Client: What is the target, and where does the binder sit?

Consultant: It is a bacterial DUF7718 domain-containing protein. The binder, a nanobody, sits across its beta strands and adjoining loops. All structures and binding effects here are inferred by computation, not observed.

Client: The target sequence is: MKIVEYVTPLGIDGRRRTRHVRIGSKIIEFVVQYEIKINNEWYPIVRYDTSHGFAHKDRLSYKGDVIKEELPFNDLNLALTFAEKDLKDNWQKYKEHFLKEVIKYD

The starting nanobody is: ELQLVESGGGLVQAGGSLTVSCAASGFILRFFEMGWSRQAPGKERELVAYIYPGGSTNYEDTVKGRFTISRDNAKNTLYLQMNSLKPEDTAMYYCARYPFDIYEADYWGQGTQVTVSG

Co-folded model of the target and the binder:
């Protein structure tokens, strides 16, 4: 059983955190999370994980609401690749959406 | 400054109820997984309940049905309602913040003592 963790910068105040657990080449669980830095604290705003036995995406709103989406992958290796690519490709959209909510409710 | 401050502990008769609180400052509690752990004398600290940002909860088997974790986002406060208390629930109760997963808390409170007699 092997645990891998790493962090990838996504813009000046953003990062993607990844942790996955594997047996051989097979991923058995993961977390991939986009975080933004606000007032020197890192806040999770998009999270992919396998905590309920399947891959899903959670997007947090400023008010703490969670928009949950089950991913259509039985293969967790594919789910992990998709999650990392989604955040690599779309972090700016997620950041802009979150910040619009901050302004709306502040 | 980031702080977690527990309160509400005390002495309770077996079968009784108690609510402990954890006031958070320096961060917005609702964005994080948060949990309650307990440590009895001479034992390891154990996670007894945790709550996800979306409100889903999970419980250690020996407290399921008796304990309820909750939060008040307006007060930035985490709660643990403990019912049907048993002497084996006697412990120091700590709240913790989990920024990424439940295996690695980055902040702990000082704890509040719960003692169940009888």
């Amino acid at each position: 059983m092997k645990i891998v963790e790493y962090v990838t910068p996504l813009g000046i105040d953003g990062r993607r955190r990844t942790r996955h657990v594997r047996i051989g080449s097979k991923i058995i669980e993961f977390v991939v999370q986009y975080e933004i830095k606000i007032n020197n604290e890192w806040y999770p705003i998009v999270r992919y994980d396998t905590s309920h036995g399947f891959a899903h995406k959670d997007r947090l709103s400023y008010k703490g609401d969670v928009i949950k989406e089950e991913l259509p992958f039985n293969d967790l290796n594919l789910a992990l690749t998709f999650a990392e690519k989604d955040l690599k490709d779309n972090w700016q959209k997620y950041k802009e959406h979150f910040l619009k909510e901050v302004i709306k409710y502040d | 400054e980031l702080q977690l401050v527990e309160s509400g502990g005390g002495l309770v008769q077996a079968g009784g109820s108690l609510t402990v609180s954890c006031a958070a400052s320096g961060f917005i509690l609702r964005f994080f997984e948060m949990g309650w752990s307990r440590q009895a004398p001479g034992k390891e600290r154990e996670l007894v309940a945790y709550i996800y940002p979306g409100g889903s909860t999970n419980y250690e088997d020996t407290v399921k049905g008796r304990f309820t974790i909750s939060r008040d986002n307006a007060k930035n406060t985490l709660y643990l309602q403990m019912n049907s208390l048993k002497p084996e629930d006697t412990a120091m109760y700590y709240c913790a913040r989990y920024p990424f997963d439940i295996y690695e808390a980055d902040y702990w409170g000082q704890g509040t003592q719960v003692t169940v007699s009888g």

Numbering runs sequentially along each chain. What does F100W in CDR3 do?

Consultant: Predicted affinity is lower than for the template, meaning the best design so far. Binder F100 lies against target R17, T18, R19, V31 and Q33, with a backbone hydrogen bond to R47. Tryptophan yields no reliable pose and may be too large.

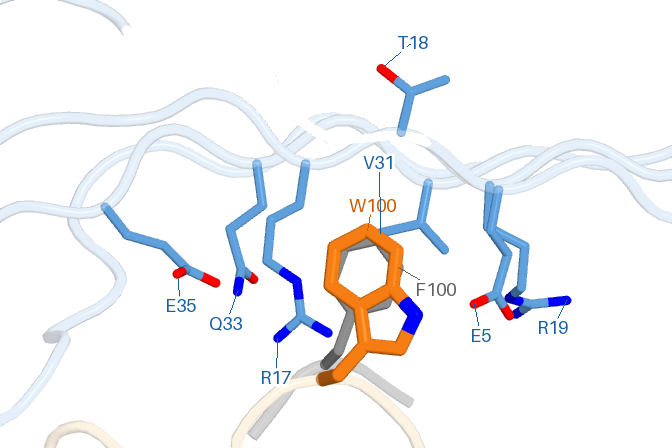
F100W near target R17, R19, V31 and Q33, with the old side chain gray, the new orange and target residues blue. The close-ups each come from a single predicted structure, whose polar contacts are dashed; a bond that most other predictions lack is treated as absent in the text.

Client: And F31V in CDR1?

Consultant: It is predicted to bind worse. Binder F31 nestles among target Y43, L60, Y62 and F98. The variant's placement is uncertain, but valine is probably too short to fill that hydrophobic patch.

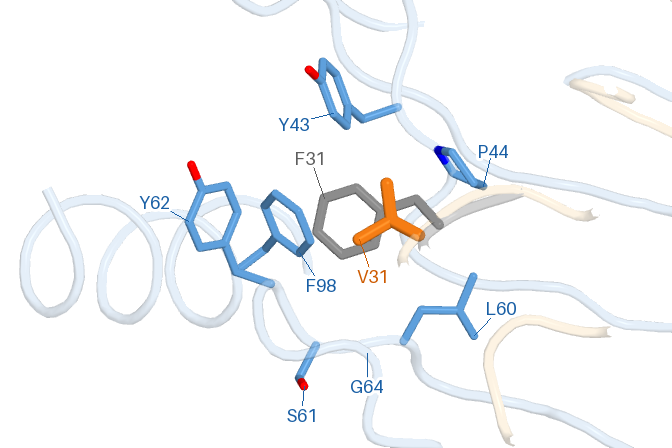
F31V with target Y43, L60, Y62 and F98.

Client: What about G54W in CDR2?

Consultant: That is inferior by the score. Binder G54 only grazes target V66. With no dependable pose for tryptophan, the contacts leave the loss unexplained.

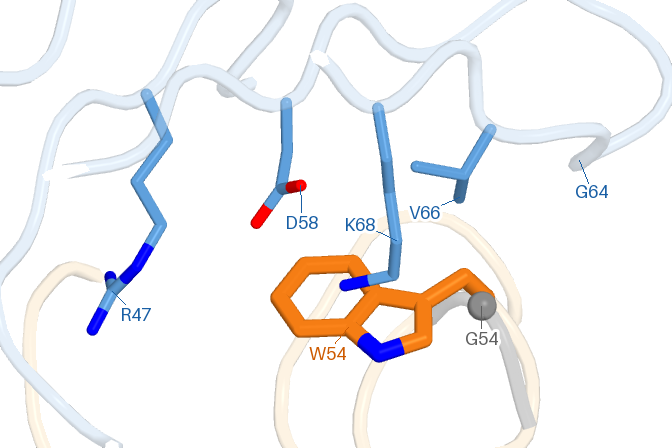
G54W beside target D58, V66 and K68.

Client: And G54D at the same position?

Consultant: Predicted affinity is higher, and this becomes the template. The aspartate rests on target V66 and forms a salt bridge with K68, which seems to outweigh repulsion from nearby target D58. Binder F31 also gains contact with target S61.

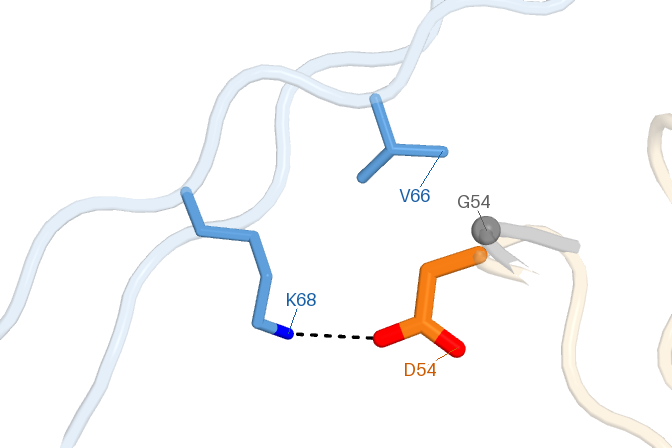
G54D with target V66 and K68.

Client: How does D54Y compare?

Consultant: It is predicted to bind worse. No trustworthy pose emerges, but neutral tyrosine cannot keep the salt bridge to target K68, a likely cost.

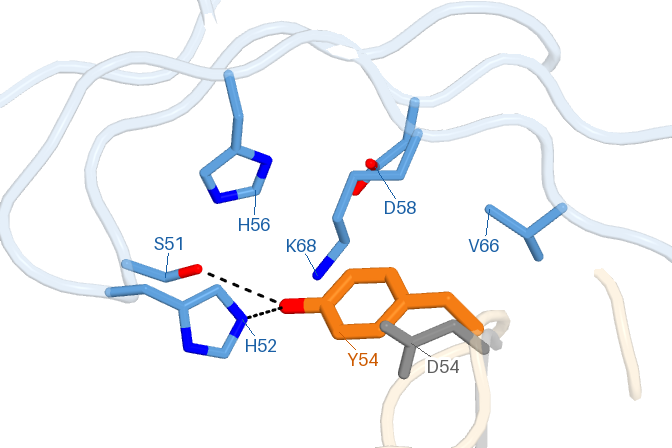
D54Y near target D58, V66 and K68.

Client: What does R97N in CDR3 do?

Consultant: Predicted affinity is far lower. Binder R97 forms a salt bridge with target E41. The variant cannot be placed reliably, though asparagine's lack of charge and reach plausibly accounts for the drop.

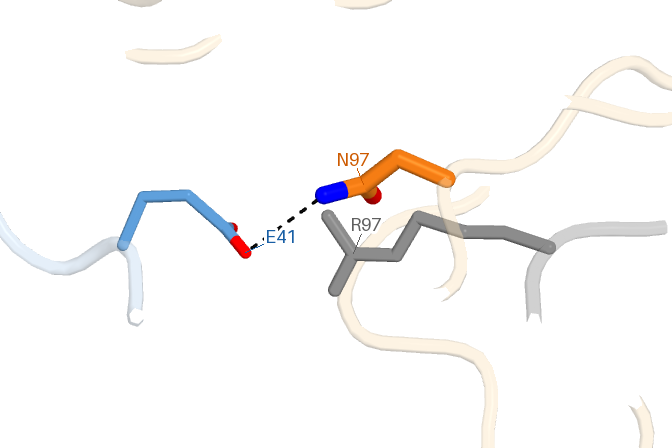
R97N with target E41.

Client: And R30P in CDR1?

Consultant: This step is inferior by the score. Binder R30 hydrogen-bonds to the backbone of target Y62 and leans on K63. Proline instead touches target G64, as binder F31 now does, which apparently fails to replace those contacts.

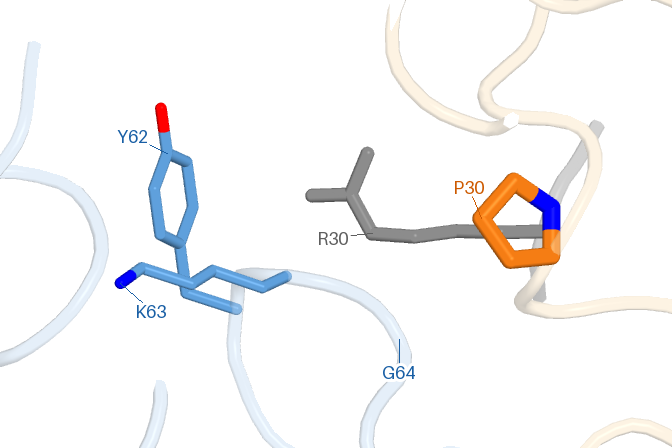
R30P beside target Y62, K63 and G64.

Client: What about P53V in CDR2?

Consultant: Predicted affinity is about the same, so the template stays. Both small nonpolar residues contact target L60. Elsewhere, binder Y52 meets target S51, while binder E33 approaches the like-charged target D49.

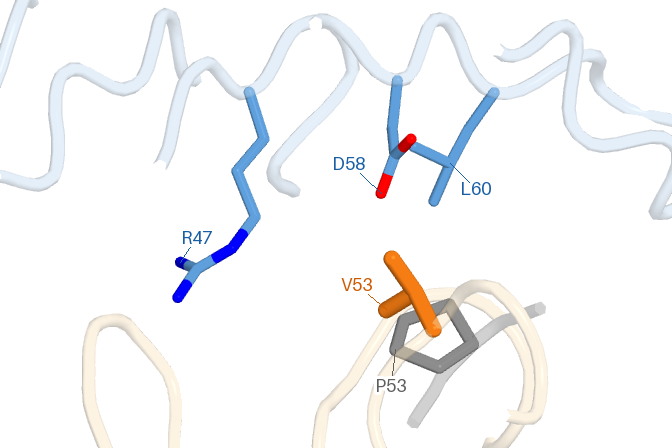
P53V with target R47, D58 and L60.

Client: And F27G in CDR1?

Consultant: It is about level by the score and is not kept. Binder F27 only brushes target Y43, and glycine makes no lasting contact. Binder I28 loses its packing and backbone hydrogen bond with target Y43, among other shifts, so those contacts may be dispensable or compensated.

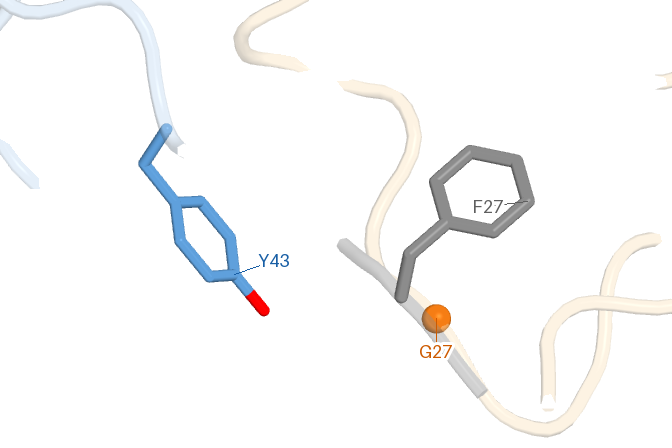
F27G beside target Y43.

Client: How does R30Y fare?

Consultant: It is predicted to bind about equally well, and the template keeps arginine. Tyrosine preserves the hydrogen bond to the target Y62 backbone and lies along K63 and G64. That suggests positive charge is unnecessary here.

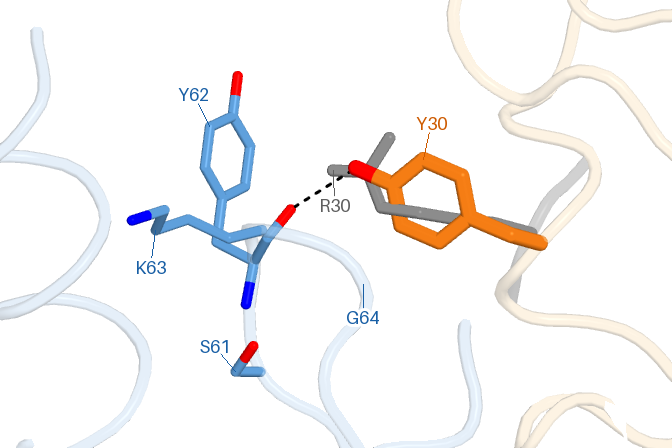
R30Y with target Y62, K63 and G64.

Client: What about F100T in CDR3?

Consultant: Predicted affinity is lower, and the pose is unresolved. Small, polar threonine probably cannot cover the surface that phenylalanine spans across target R17, R19, V31 and Q33.

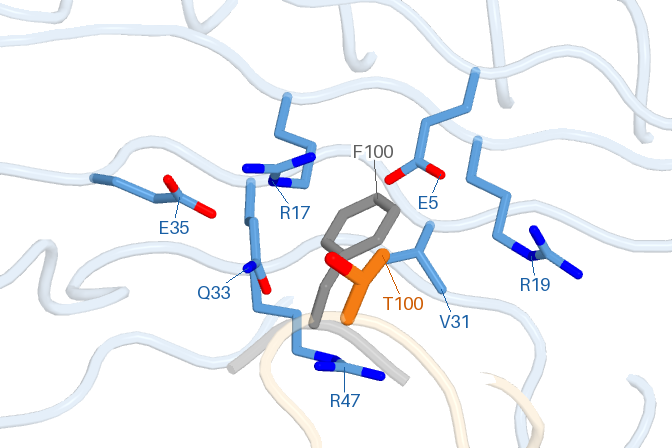
F100T among target R17, R19, V31 and Q33.

Client: And F100W, now on the template carrying D54?

Consultant: It is far inferior by the score, again without a reliable pose. Since both a smaller and a larger residue lose, the target surface around V31 appears to suit phenylalanine's size and shape.

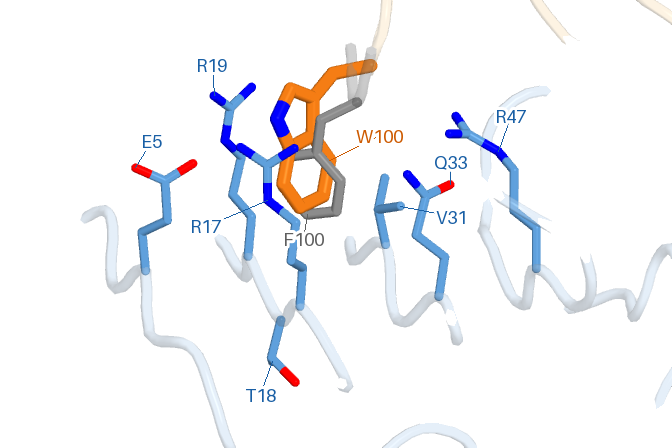
F100W near target R17, R19, V31 and R47.

Client: What does F32Y in CDR1 do?

Consultant: It is predicted to bind far worse. Binder F32 presses against target Y43 and P44. Tyrosine adds only a hydroxyl, which might clash or be buried without a partner, but the pose is too uncertain to say.

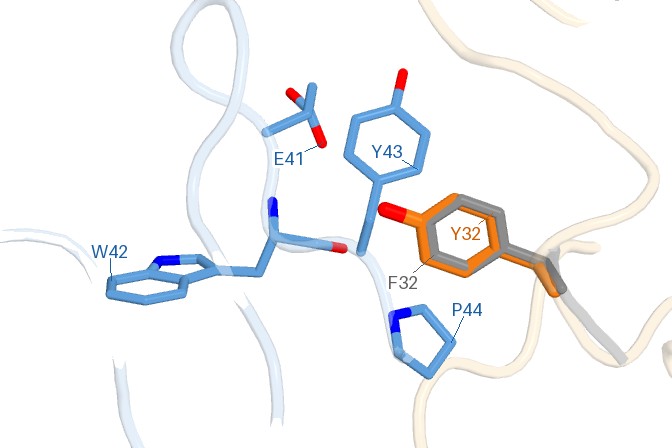
F32Y laid onto the earlier design's pose, with target Y43 and P44.

Client: And next to it, E33D?

Consultant: This edit is superior by the score and joins the template. Both acids form a salt bridge with target R47. With aspartate, binder Y52 and D101 gain packing against target S51 and R19 respectively, and binder S56 hydrogen-bonds to target H52. The shorter side chain may let the loops settle closer.

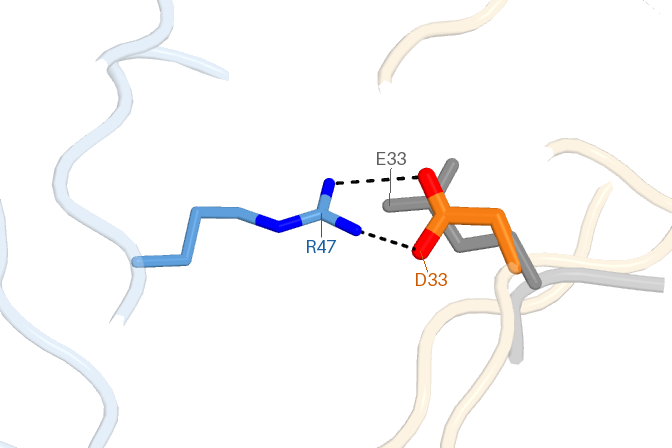
E33D with target R47.

Client: How about R30L?

Consultant: Predicted affinity is far lower. Leucine touches target G64 but gives up K63 and the hydrogen bond to Y62. Other contacts go too, including binder E104's salt bridge to target R17. Alongside proline and tyrosine, this suggests the position needs a long hydrogen-bond donor.

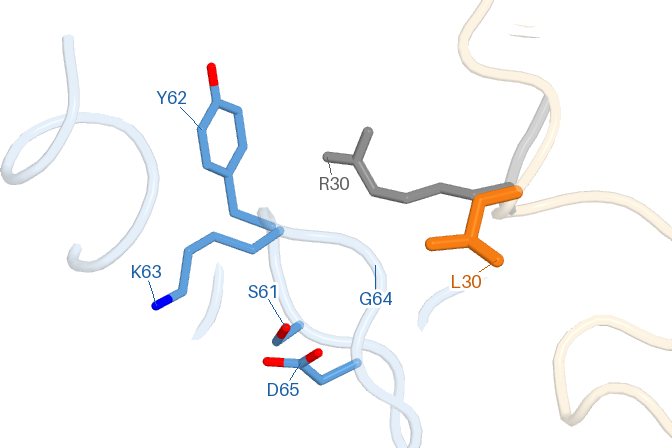
R30L beside target Y62, K63 and G64.

Client: And D54K in CDR2?

Consultant: That variant is predicted to bind far worse. Lysine still touches target V66 but puts a positive charge beside K68, presumably turning attraction into repulsion. Binder S56 also loses its hydrogen bond to target H52.

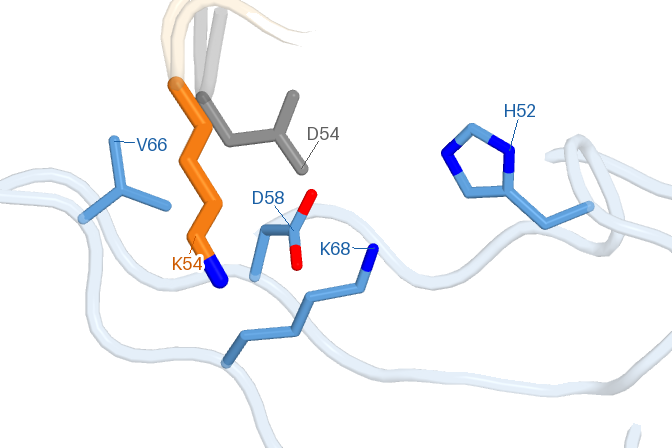
D54K with target H52, D58, V66 and K68.

Client: What about P99W in CDR3?

Consultant: It is inferior by the score. Binder P99 makes a backbone hydrogen bond to target Q33. Tryptophan makes one to target R47 instead and occupies R17, R19 and V31. Binder F100 shifts from target R17, T18 and R19 toward D49 and S51, so the new ring seems to displace a better-fitting one.

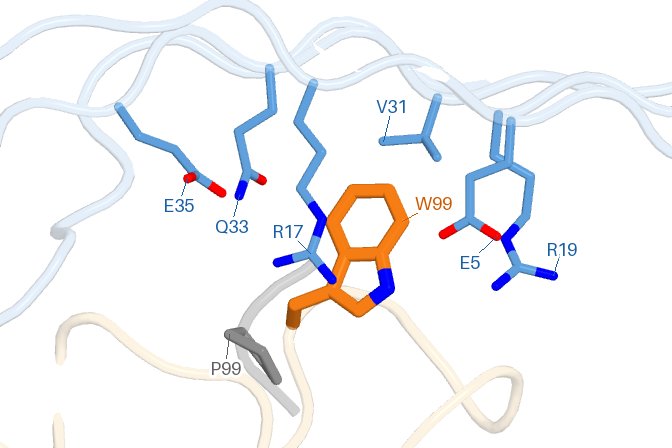
P99W among target R17, R19, V31 and Q33.

Client: And D101L in the same loop?

Consultant: It is predicted to bind better and becomes the template. Aspartate's salt bridge to target R19 gives way to leucine packing against target V31, R47 and D49. Binder Y103 now hydrogen-bonds to target R19 and touches V31. Covering that nonpolar valine may outweigh losing the bridge and some CDR2 contacts, including those to target S51 and H52.

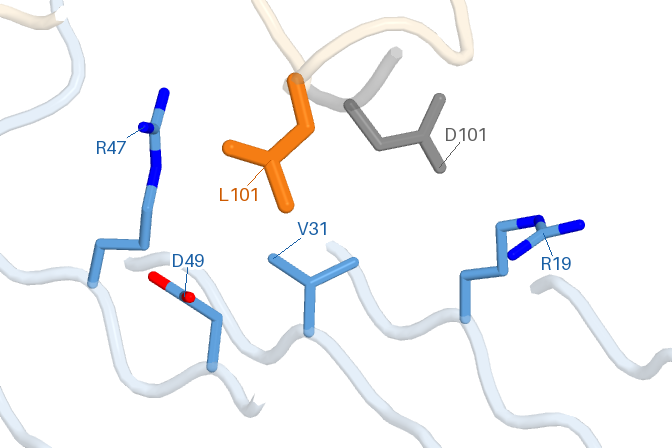
D101L with target R19, V31, R47 and D49.

Client: What does D33E in CDR1 do on this template?

Consultant: Predicted affinity is lower, so aspartate stays. Either acid pairs with target R47, so the contacts do not explain the difference, but the shorter one is favored on both backgrounds.

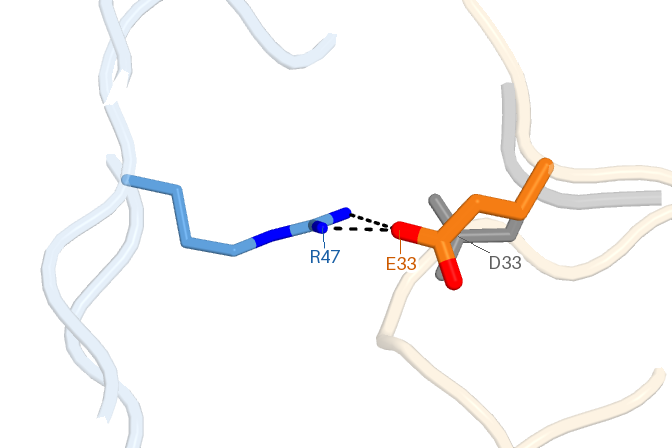
D33E beside target R47.

Client: Which design ranks highest overall?

Consultant: The one carrying E33D, G54D and D101L, which has a confidently modelled interface and is predicted to bind far better than the start. Its sequence is: ELQLVESGGGLVQAGGSLTVSCAASGFILRFFDMGWSRQAPGKERELVAYIYPDGSTNYEDTVKGRFTISRDNAKNTLYLQMNSLKPEDTAMYYCARYPFLIYEADYWGQGTQVTVSG

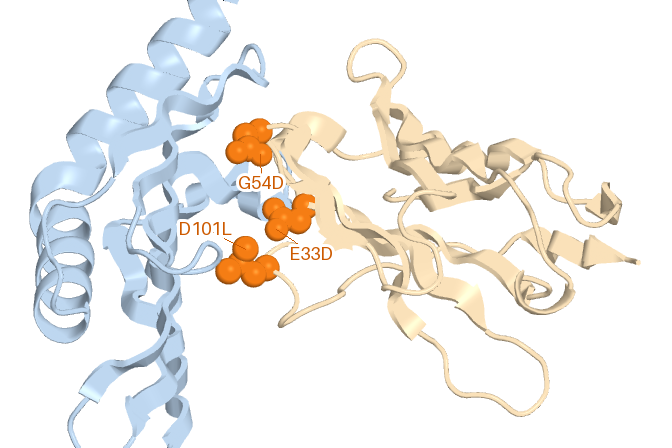
The whole final complex, with the target pale blue, the binder pale orange and side chains that differ from the start as orange spheres.

Client: So what does this target want from a binder?

Consultant: The predictions favor phenylalanines at binder positions 31 and 32, around target Y43, and at 100, across the strands bearing target R19 and V31, with leucine alongside at 101. They also favor matched charges: binder D33 with target R47, binder D54 with target K68, and binder R97 with target E41. Binder position 30 suits a donor that reaches the target Y62 backbone, either arginine or tyrosine, while 27 tolerates glycine and 53 valine.

On the binder, the predictions argue against resizing those three phenylalanines, even by a hydroxyl at 32, or crowding F100 with tryptophan at 99. They also disfavor lengthening the acid at 33, removing the donor at 30 or the charge at 97, and placing a large aromatic or lysine at 54.